**Interviewer:** What is the target, and where does the binder sit?

**Designer:** It is 1-(5-phosphoribosyl)-5-[(5-phosphoribosylamino)methylideneamino] imidazole-4-carboxamide isomerase, a histidine biosynthesis enzyme from Xanthomonas oryzae pv. oryzae. A 66-residue minibinder sits against a site made largely of loops. All structures and binding effects here are computed, not measured.

**Interviewer:** The target sequence is: MSFTVYPALDIRNGRVVRLLQGDYARETHYGNDVLPRAQAFADAGAQWMHLVDLDAAKAGGYTLATTLGEIARATGLQVQTGGGVRSRDDVASILDAGAARVVIGSLAVRDSEMVIAWLQEFGADRLTIALDTRQDTDGIWQLPVHGWTETADATLDQLAVRYAQAGLKHLLCTDIARDGMLSGPNAALYAHLRSLTPQLQVQVSGGARNLADVAAAKAAGCAGIVLGKALLEGHLDLDEALAC

The starting binder is: VELTDKMIEKFFFFIPFYKYYKNDDGTFTVYFDGPDDDFDDPETLTPDELLEWMDEKWDDAMKYRH

Backbone model:
């Protein structure tokens, strides 16, 4: 089974940033050298990258189409990318701009029937579903849903099984408590997903510190790992992560 | 919408770097307790102000998870 390392860039106002767990008031700025950083990923041997459009996430309407095309053309990287996907036309336009896969996050929780229809239309290889979860004191992996004032619950198990049965291939899953931390990915989450939905190609996200975490994700049978903070802040080298 | 303890608990469960406590006068104090030494001063909010603050933070978090 292949294992893919996805070096990641989050982009806001043309700049490489990191938001601490989605808080737009808590932005760390890493410069505006998006294409050179993508080229450095390719030069290190990456075949993929993960690209997040934080402007589109906030306001809707993907804003990185030109940048995405330049990255794909200049580097040859396959790009999985998302931000602000709210319609079928959003998916189609991001694919047309040169994305290898479109990442769908909170909409995948809000309207799973619509997203399942897109799996059929665009093909399972063209979509990644991103689910953010936190385990409660009863051991249940809870998903944030809709408005926070609603009482309706959704669980990771329910949605992962539903998507797997609908033919989903690619799942990116993040433990909310680990995202933006250098505390290590939650191995228990990924062991749980591997047991629950063994046909899903799971991408580890959130908390990666070092090469041992990359190796552990691969050894756990995950299909890949997304590297953001640890890579941007120099806690691991991409060429070494790719050699794992 | 009337703010309930369950709604507040749900919010802070999914937004874990913010913490709160309820004051004796019915206001709430919220503060950032995340990594690094980037600490903001606590903010004391009425229930209506807390509801608006939580709406803003939740909206940002859900949009980030697109």
């Amino acid at each position: 089974m292949s294992f893919t390392v996805y070096p990641a860039l989050d982009i806001r106002n043309g700049r490489v940033v990191r938001l601490l767990q989605g808080d737009y008031a808590r932005e760390t700025h890493y410069g505006n050298d998006v294409l050179p950083r993508a080229q450095a990923f390719a030069d290190a041997g990456a075949q993929w990258m993960h690209l997040v459009d934080l402007d589109a996430a906030k306001a809707g309407g993907y804003t990185l189409a030109t940048t995405l095309g330049e990255i794909a053309r200049a580097t040859g990287l396959q790009v999985q990318t998302g931000g602000g996907v709210r319609s079928r036309d959003d998916v189609a336009s991001i694919l047309d701009a040169g994305a290898a896969r479109v990442v769908i996050g909170s909409l995948a929780v809000r309207d799973s029937e619509m997203v399942i229809a897109w799996l059929q239309e665009f093909g399972a290889d063209r979509l990644t579903i991103a689910l953010d979860t936190r385990q409660d004191t009863d051991g249940i992996w809870q998903l944030p849903v809709h408005g926070w004032t609603e009482t309706a619950d959704a669980t990771l198990d329910q949605l992962a099984v539903r998507y797997a049965q609908a033919g989903l291939k690619h799942l990116l899953c993040t433990d909310i408590a680990r995202d933006g931390m250098l505390s290590g990915p939650n191995a228990a989450l990924y062991a749980h997903l591997r047991s629950l939905t063994p046909q899903l190609q799971v991408q580890v996200s959130g908390g990666a510190r070092n090469l041992a975490d990359v190796a552990a994700a691969k050894a756990a049978g995950c299909a890949g790992i997304v590297l953001g903070k640890a890579l941007l802040e120099g806690h691991l080298d991409l060429d070494e992560a790719l050699a794992c | 919408v009337e703010l309930t303890d369950k709604m507040i608990e749900k919010f802070f469960f999914f937004i874990p770097f913010y913490k709160y406590y309820k004051n004796d006068d019915g206001t709430f104090t919220v503060y950032f307790d995340g990594p690094d030494d980037d600490f903001d001063d606590p903010e004391t909010l009425t229930p209506d102000e807390l509801l608006e603050w939580m709406d803003e933070k939740w909206d940002d978090a859900m949009k980030y998870r697109h």

Is F32→Y/H66→R likely to make the binder stickier?

**Designer:** No, likely less sticky. On the second strand, Y32 keeps the target's R26 but loses L20. At the binder's tail, R66 trades target G84 and G105 for salt bridges to D132 and D179. New salt bridges do not guarantee a better design.

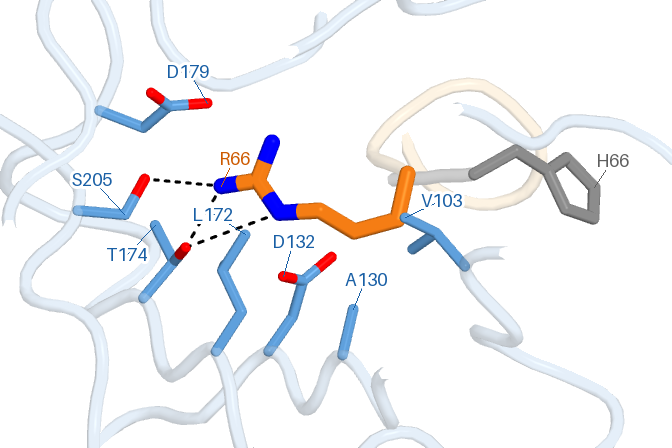
H66→R near target D132, T174, D179 and S205, with the old binder laid onto the new pose, the old side chain gray, the new orange and target residues blue. Throughout, dashed lines are the polar contacts of just the one model drawn; only those that persist from model to model count as bonds in the text.

**Interviewer:** What does P16→Y/W58→V/K63→D do to complex formation?

**Designer:** It is predicted to be disfavored. Y16 adds hydrogen bonds to target Q21 and I176, and D63 to target S106. But in the second helix, the small V58 loses tryptophan's packing against target P144 and W148, which may outweigh those gains.

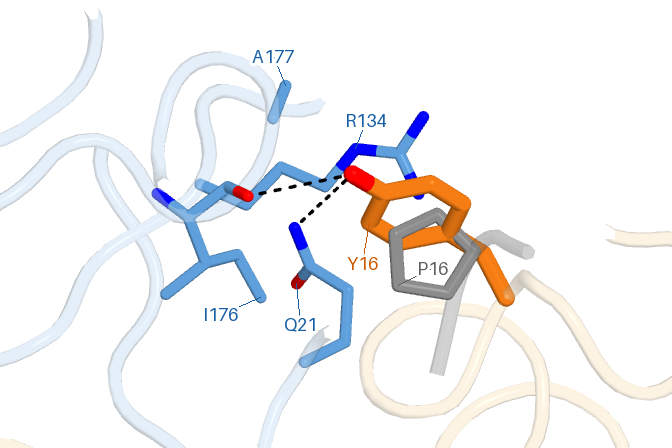
P16→Y with target Q21, R134, I176 and A177.

**Interviewer:** Does V1→S/F14→L/R65→T bind less well than the start?

**Designer:** Yes, far less well in the prediction, with no reliable placement of the binder. The replacements remove F14's ring from target residues Q142 to P144, and R65's charge from target D132. Either loss could matter.

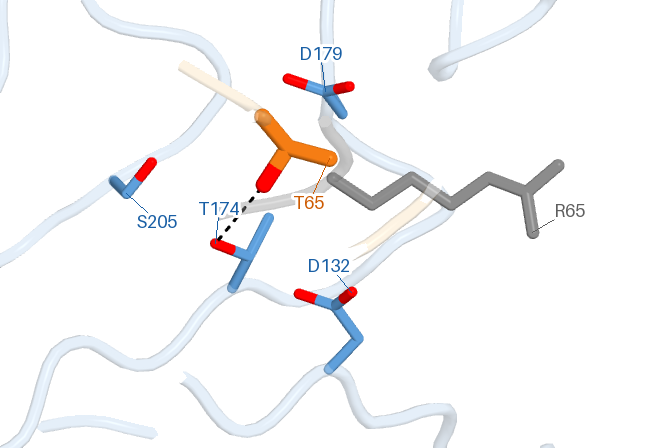
R65→T near target D132, T174, D179 and S205, with the old binder laid onto the new pose.

**Interviewer:** Is F14→L/F17→L/K63→A likely to be stickier?

**Designer:** No, likely less sticky. In the first helix, L14 only grazes the target patch around P144 and I176, perhaps because it lacks the broad ring. L17 loses target M181, and A63 only brushes target A57 and K58.

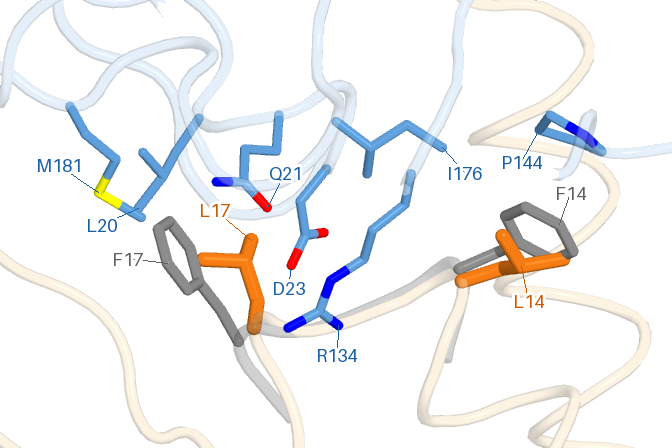
F17→L and F14→L with target L20, Q21, P144, I176 and M181.

**Interviewer:** How about complex formation with F13→Y/F14→Y/R65→F?

**Designer:** It is predicted to be strongly disfavored, and the pose is too uncertain to read. Two interface rings gain hydroxyls, which can be costly to bury, and phenylalanine cannot reproduce R65's salt bridge to target D132.

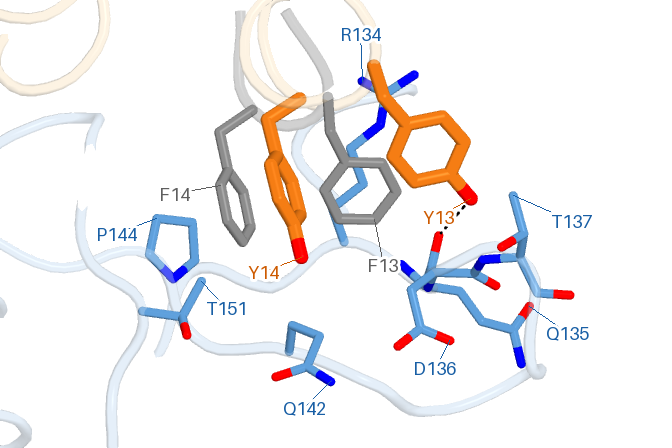
F13→Y and F14→Y with target R134, D136, Q142 and P144.

**Interviewer:** Does F17→L/H66→Q bind less well?

**Designer:** No, it is predicted to bind better, and becomes the current lead. Loop residue L17 holds target L20 and Q21 but releases M181. Q66 stays against target G84 without the backbone hydrogen bond to G105. These contacts do not explain the gain.

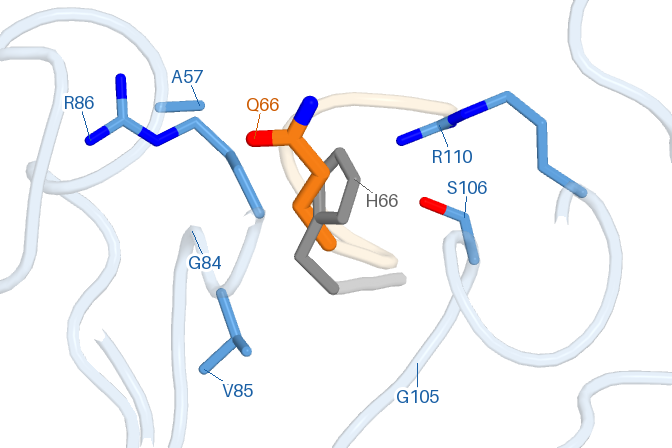
H66→Q with target G84, R86, G105 and S106.

**Interviewer:** Is F11→E/M54→L/D60→Y likely to make that lead stickier?

**Designer:** No, likely far less sticky, and no dependable pose emerges. In the lead, F11 and M54 rest on target W148, and D60 on target Y24. Putting a charge into the nonpolar cluster around that tryptophan is one plausible cause.

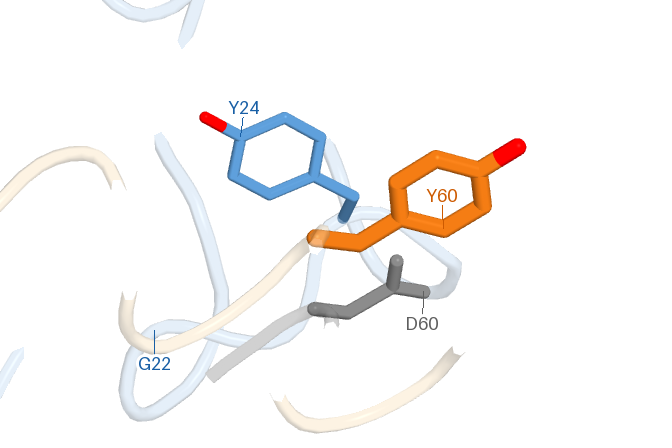
D60→Y with target G22 and Y24.

**Interviewer:** What is the prediction for F14→L/F32→Y/M62→F?

**Designer:** Complex formation is predicted to be disfavored. F62 keeps target P144 and exchanges H146 for I176. The other two repeat their earlier behavior: L14 makes only faint contact, and Y32 loses target L20.

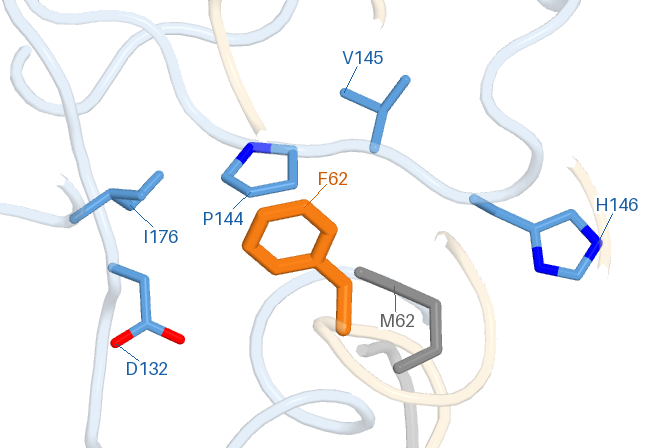
M62→F with target P144, H146 and I176.

**Interviewer:** Does F39→K/W58→Y/Q66→Y bind less well than the current lead?

**Designer:** Yes, less well, as modelled. Y58 still touches target W148 and hydrogen-bonds to that loop's backbone, but loses P144, as valine did. Tryptophan may be better sized to span both. Y66 reaches target H50, V52 and V103, while binder position 39 makes no lasting contact.

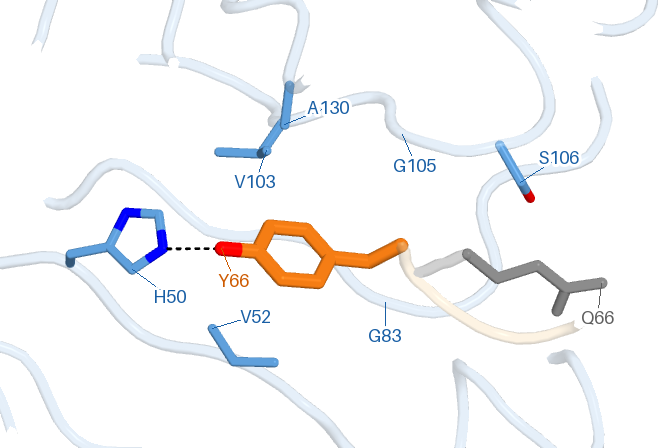
Q66→Y with target H50, V52, V103 and G105.

**Interviewer:** Is F14→Y/F32→Y/Q66→R likely to be stickier?

**Designer:** No, likely less sticky. Y14 keeps the ring's contacts and adds hydrogen bonds to target L143 and D153, but Y32 again loses target L20. R66 moves from target G84 to S106 and now lies near the target's R86 and R110, whose positive charges may repel it.

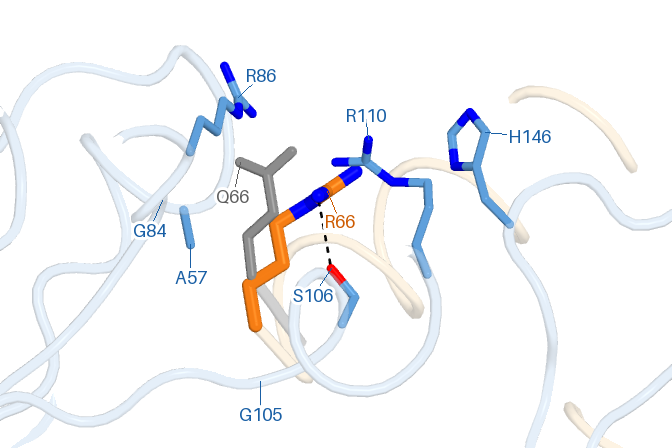
Q66→R with target G84, R86, S106 and R110.

**Interviewer:** How does V1→M/Y31→Q/K63→A affect complex formation?

**Designer:** It is predicted to be favored, so all three join the current lead. The longer M1 reaches target T149, and Q31 stays off the interface. A63 lies against target A57 and K58, and binder D60 regains a salt bridge to that lysine. Removing a neighboring positive charge may help, though A63 also appeared in a losing trial.

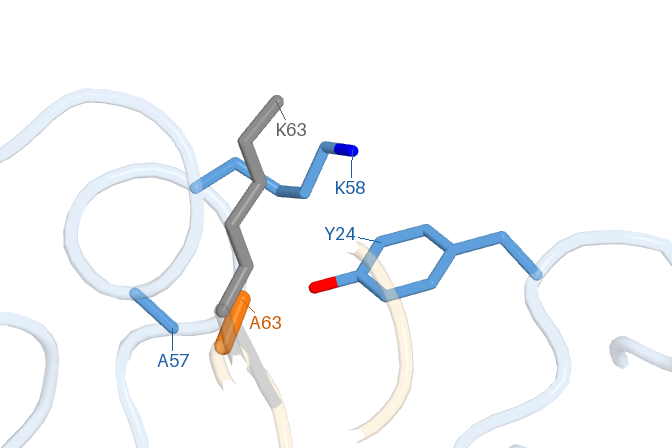
K63→A with target Y24, A57 and K58.

**Interviewer:** Does I8→V/F39→V bind less well?

**Designer:** No, about as well in the prediction, and the current lead stays. Neither position 8 in the first helix nor position 39 in a loop holds on to the target, before or after, which may be why smaller side chains are tolerated.

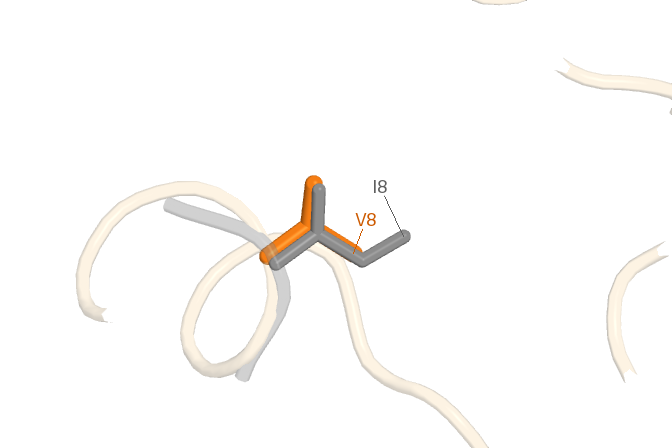
I8→V, with no target residue close enough to be drawn.

**Interviewer:** Is F14→E/D38→F likely to make the binder stickier?

**Designer:** No, likely far less sticky, and the binder cannot be placed with any certainty. Glutamate puts a charge where F14's ring meets target L143 and P144, probably a poor match for those nonpolar residues. The other replacement removes a negative charge from the loop beside target R26, so it may share the blame.

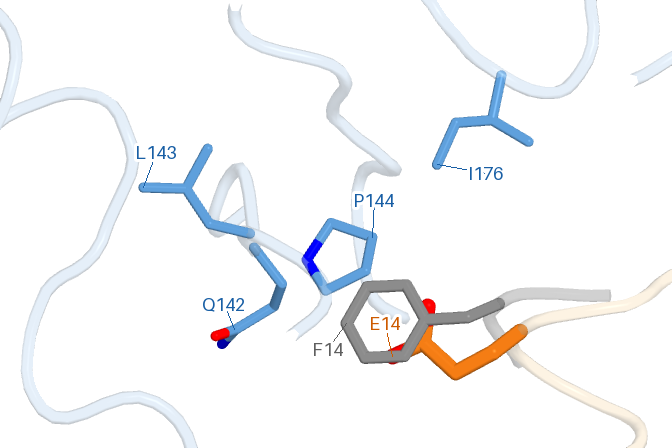
F14→E with target Q142, L143, P144 and I176.

**Interviewer:** What is expected of Y18→W/Y21→E/F28→Y?

**Designer:** It is predicted to leave complex formation about the same, and is not carried forward. On the first strand, W18 gives up tyrosine's hydrogen bonds to target D23 and R26 and merely skims them, suggesting those bonds are dispensable. Binder positions 21 and 28 remain outside the interface.

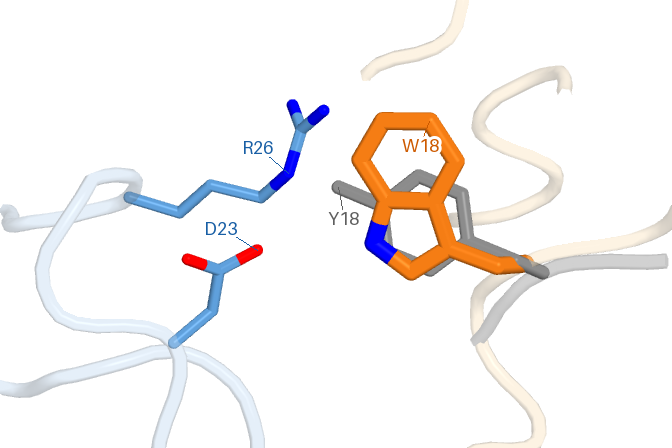
Y18→W with target D23 and R26.

**Interviewer:** Does P35→Y/D55→L/D60→I bind less well than the current lead?

**Designer:** Yes, its computed binding is weaker. In a loop, Y35 touches target L20 instead of M181. In the second helix, L55 still meets target W148 but cannot hydrogen-bond to it, and I60 keeps target Y24 but loses the salt bridge to K58. Nonpolar contact may be a poor substitute for those two polar links.

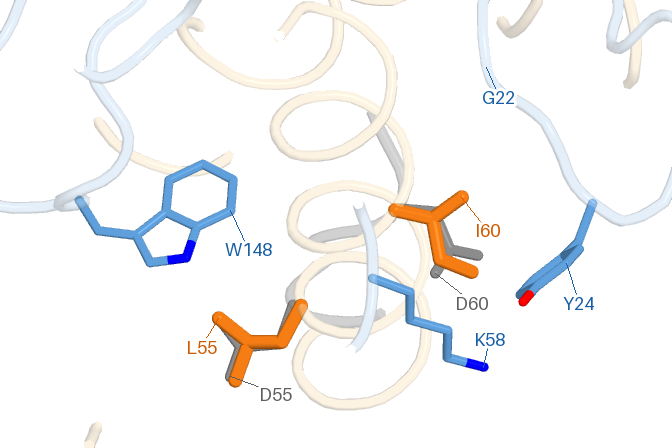
D60→I and D55→L with target G22, Y24, K58 and W148.

**Interviewer:** Is E2→K/I15→M/W53→L likely to be stickier?

**Designer:** Yes, likely stickier, and it becomes the current lead. None of the three positions makes lasting target contact, before or after. Elsewhere, M1 shifts from target T149 to W148, K10 gains a hydrogen bond to the backbone of target V145, and F14 reaches target R134, while L3 and M7 lose contacts. The effect may be indirect, and the contacts do not settle its cause.

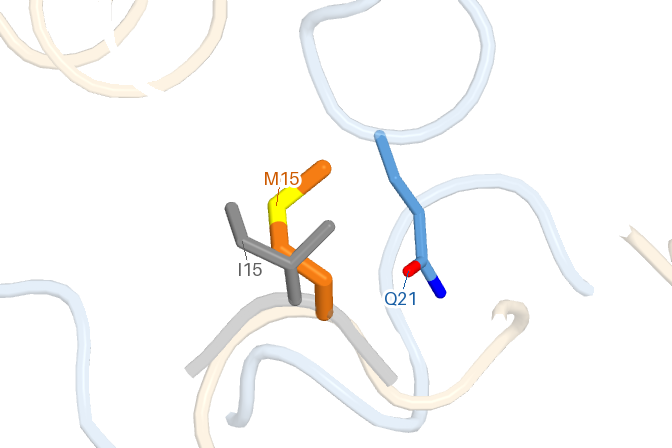
I15→M with target Q21.

**Interviewer:** What does F32→E/D38→A do to complex formation?

**Designer:** It is predicted to be disfavored. E32 forms a salt bridge to target R26, but A38 gives one up to the same arginine, and F32's packing against target L20 and R26 is gone. As with tyrosine at this position, losing L20 may be part of the cost.

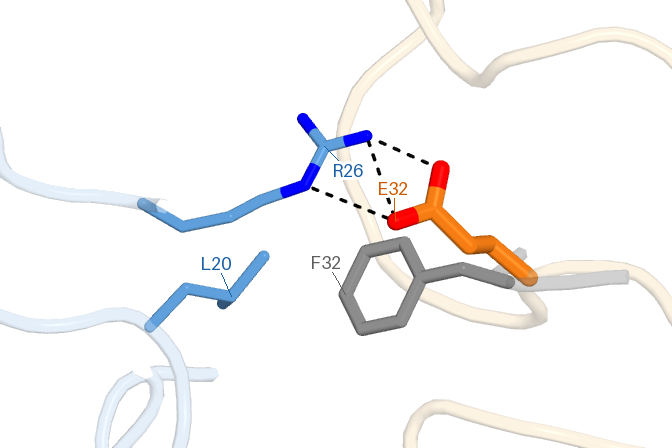
F32→E with target L20 and R26.

**Interviewer:** Which design is best overall?

**Designer:** The one carrying V1→M/E2→K/I15→M/F17→L/Y31→Q/W53→L/K63→A/H66→Q. It is predicted to bind far better than the start, with a confidently modelled interface. Its sequence is: MKLTDKMIEKFFFFMPLYKYYKNDDGTFTVQFDGPDDDFDDPETLTPDELLELMDEKWDDAMAYRQ

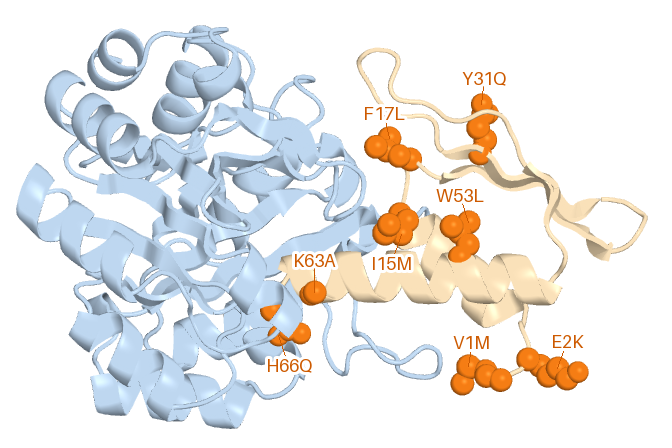
The whole final complex, with the target pale blue, the binder pale orange and side chains that differ from the start as orange spheres.

**Interviewer:** So what does this target want from a binder?

**Designer:** The predictions favor a nonpolar cradle for target W148, built from binder M1, M7, F11, M54 and W58, with that tryptophan also reaching target P144. They favor keeping phenylalanine at 13 and 14, against the target surface around R134 and Q142, and at 32, against target L20 and R26.

Around those contacts, they favor matched polar partners: D55 for target W148, D60 for target K58, R65 for target D132, and the acidic D38 and D40 for target R26. Leucine at 17, a small alanine at 63 and a neutral glutamine at 66 fit the best design.

They disfavor designs with a charge at 11, 14 or 32, leucine or tyrosine at 14, tyrosine at 32, a smaller residue at 58, arginine or tyrosine at 66, or those polar partners removed. Because the replacements come in groups, each single-position preference is an inference. Overall, the predictions favor preserving the aromatic core and its polar links while adjusting the edges.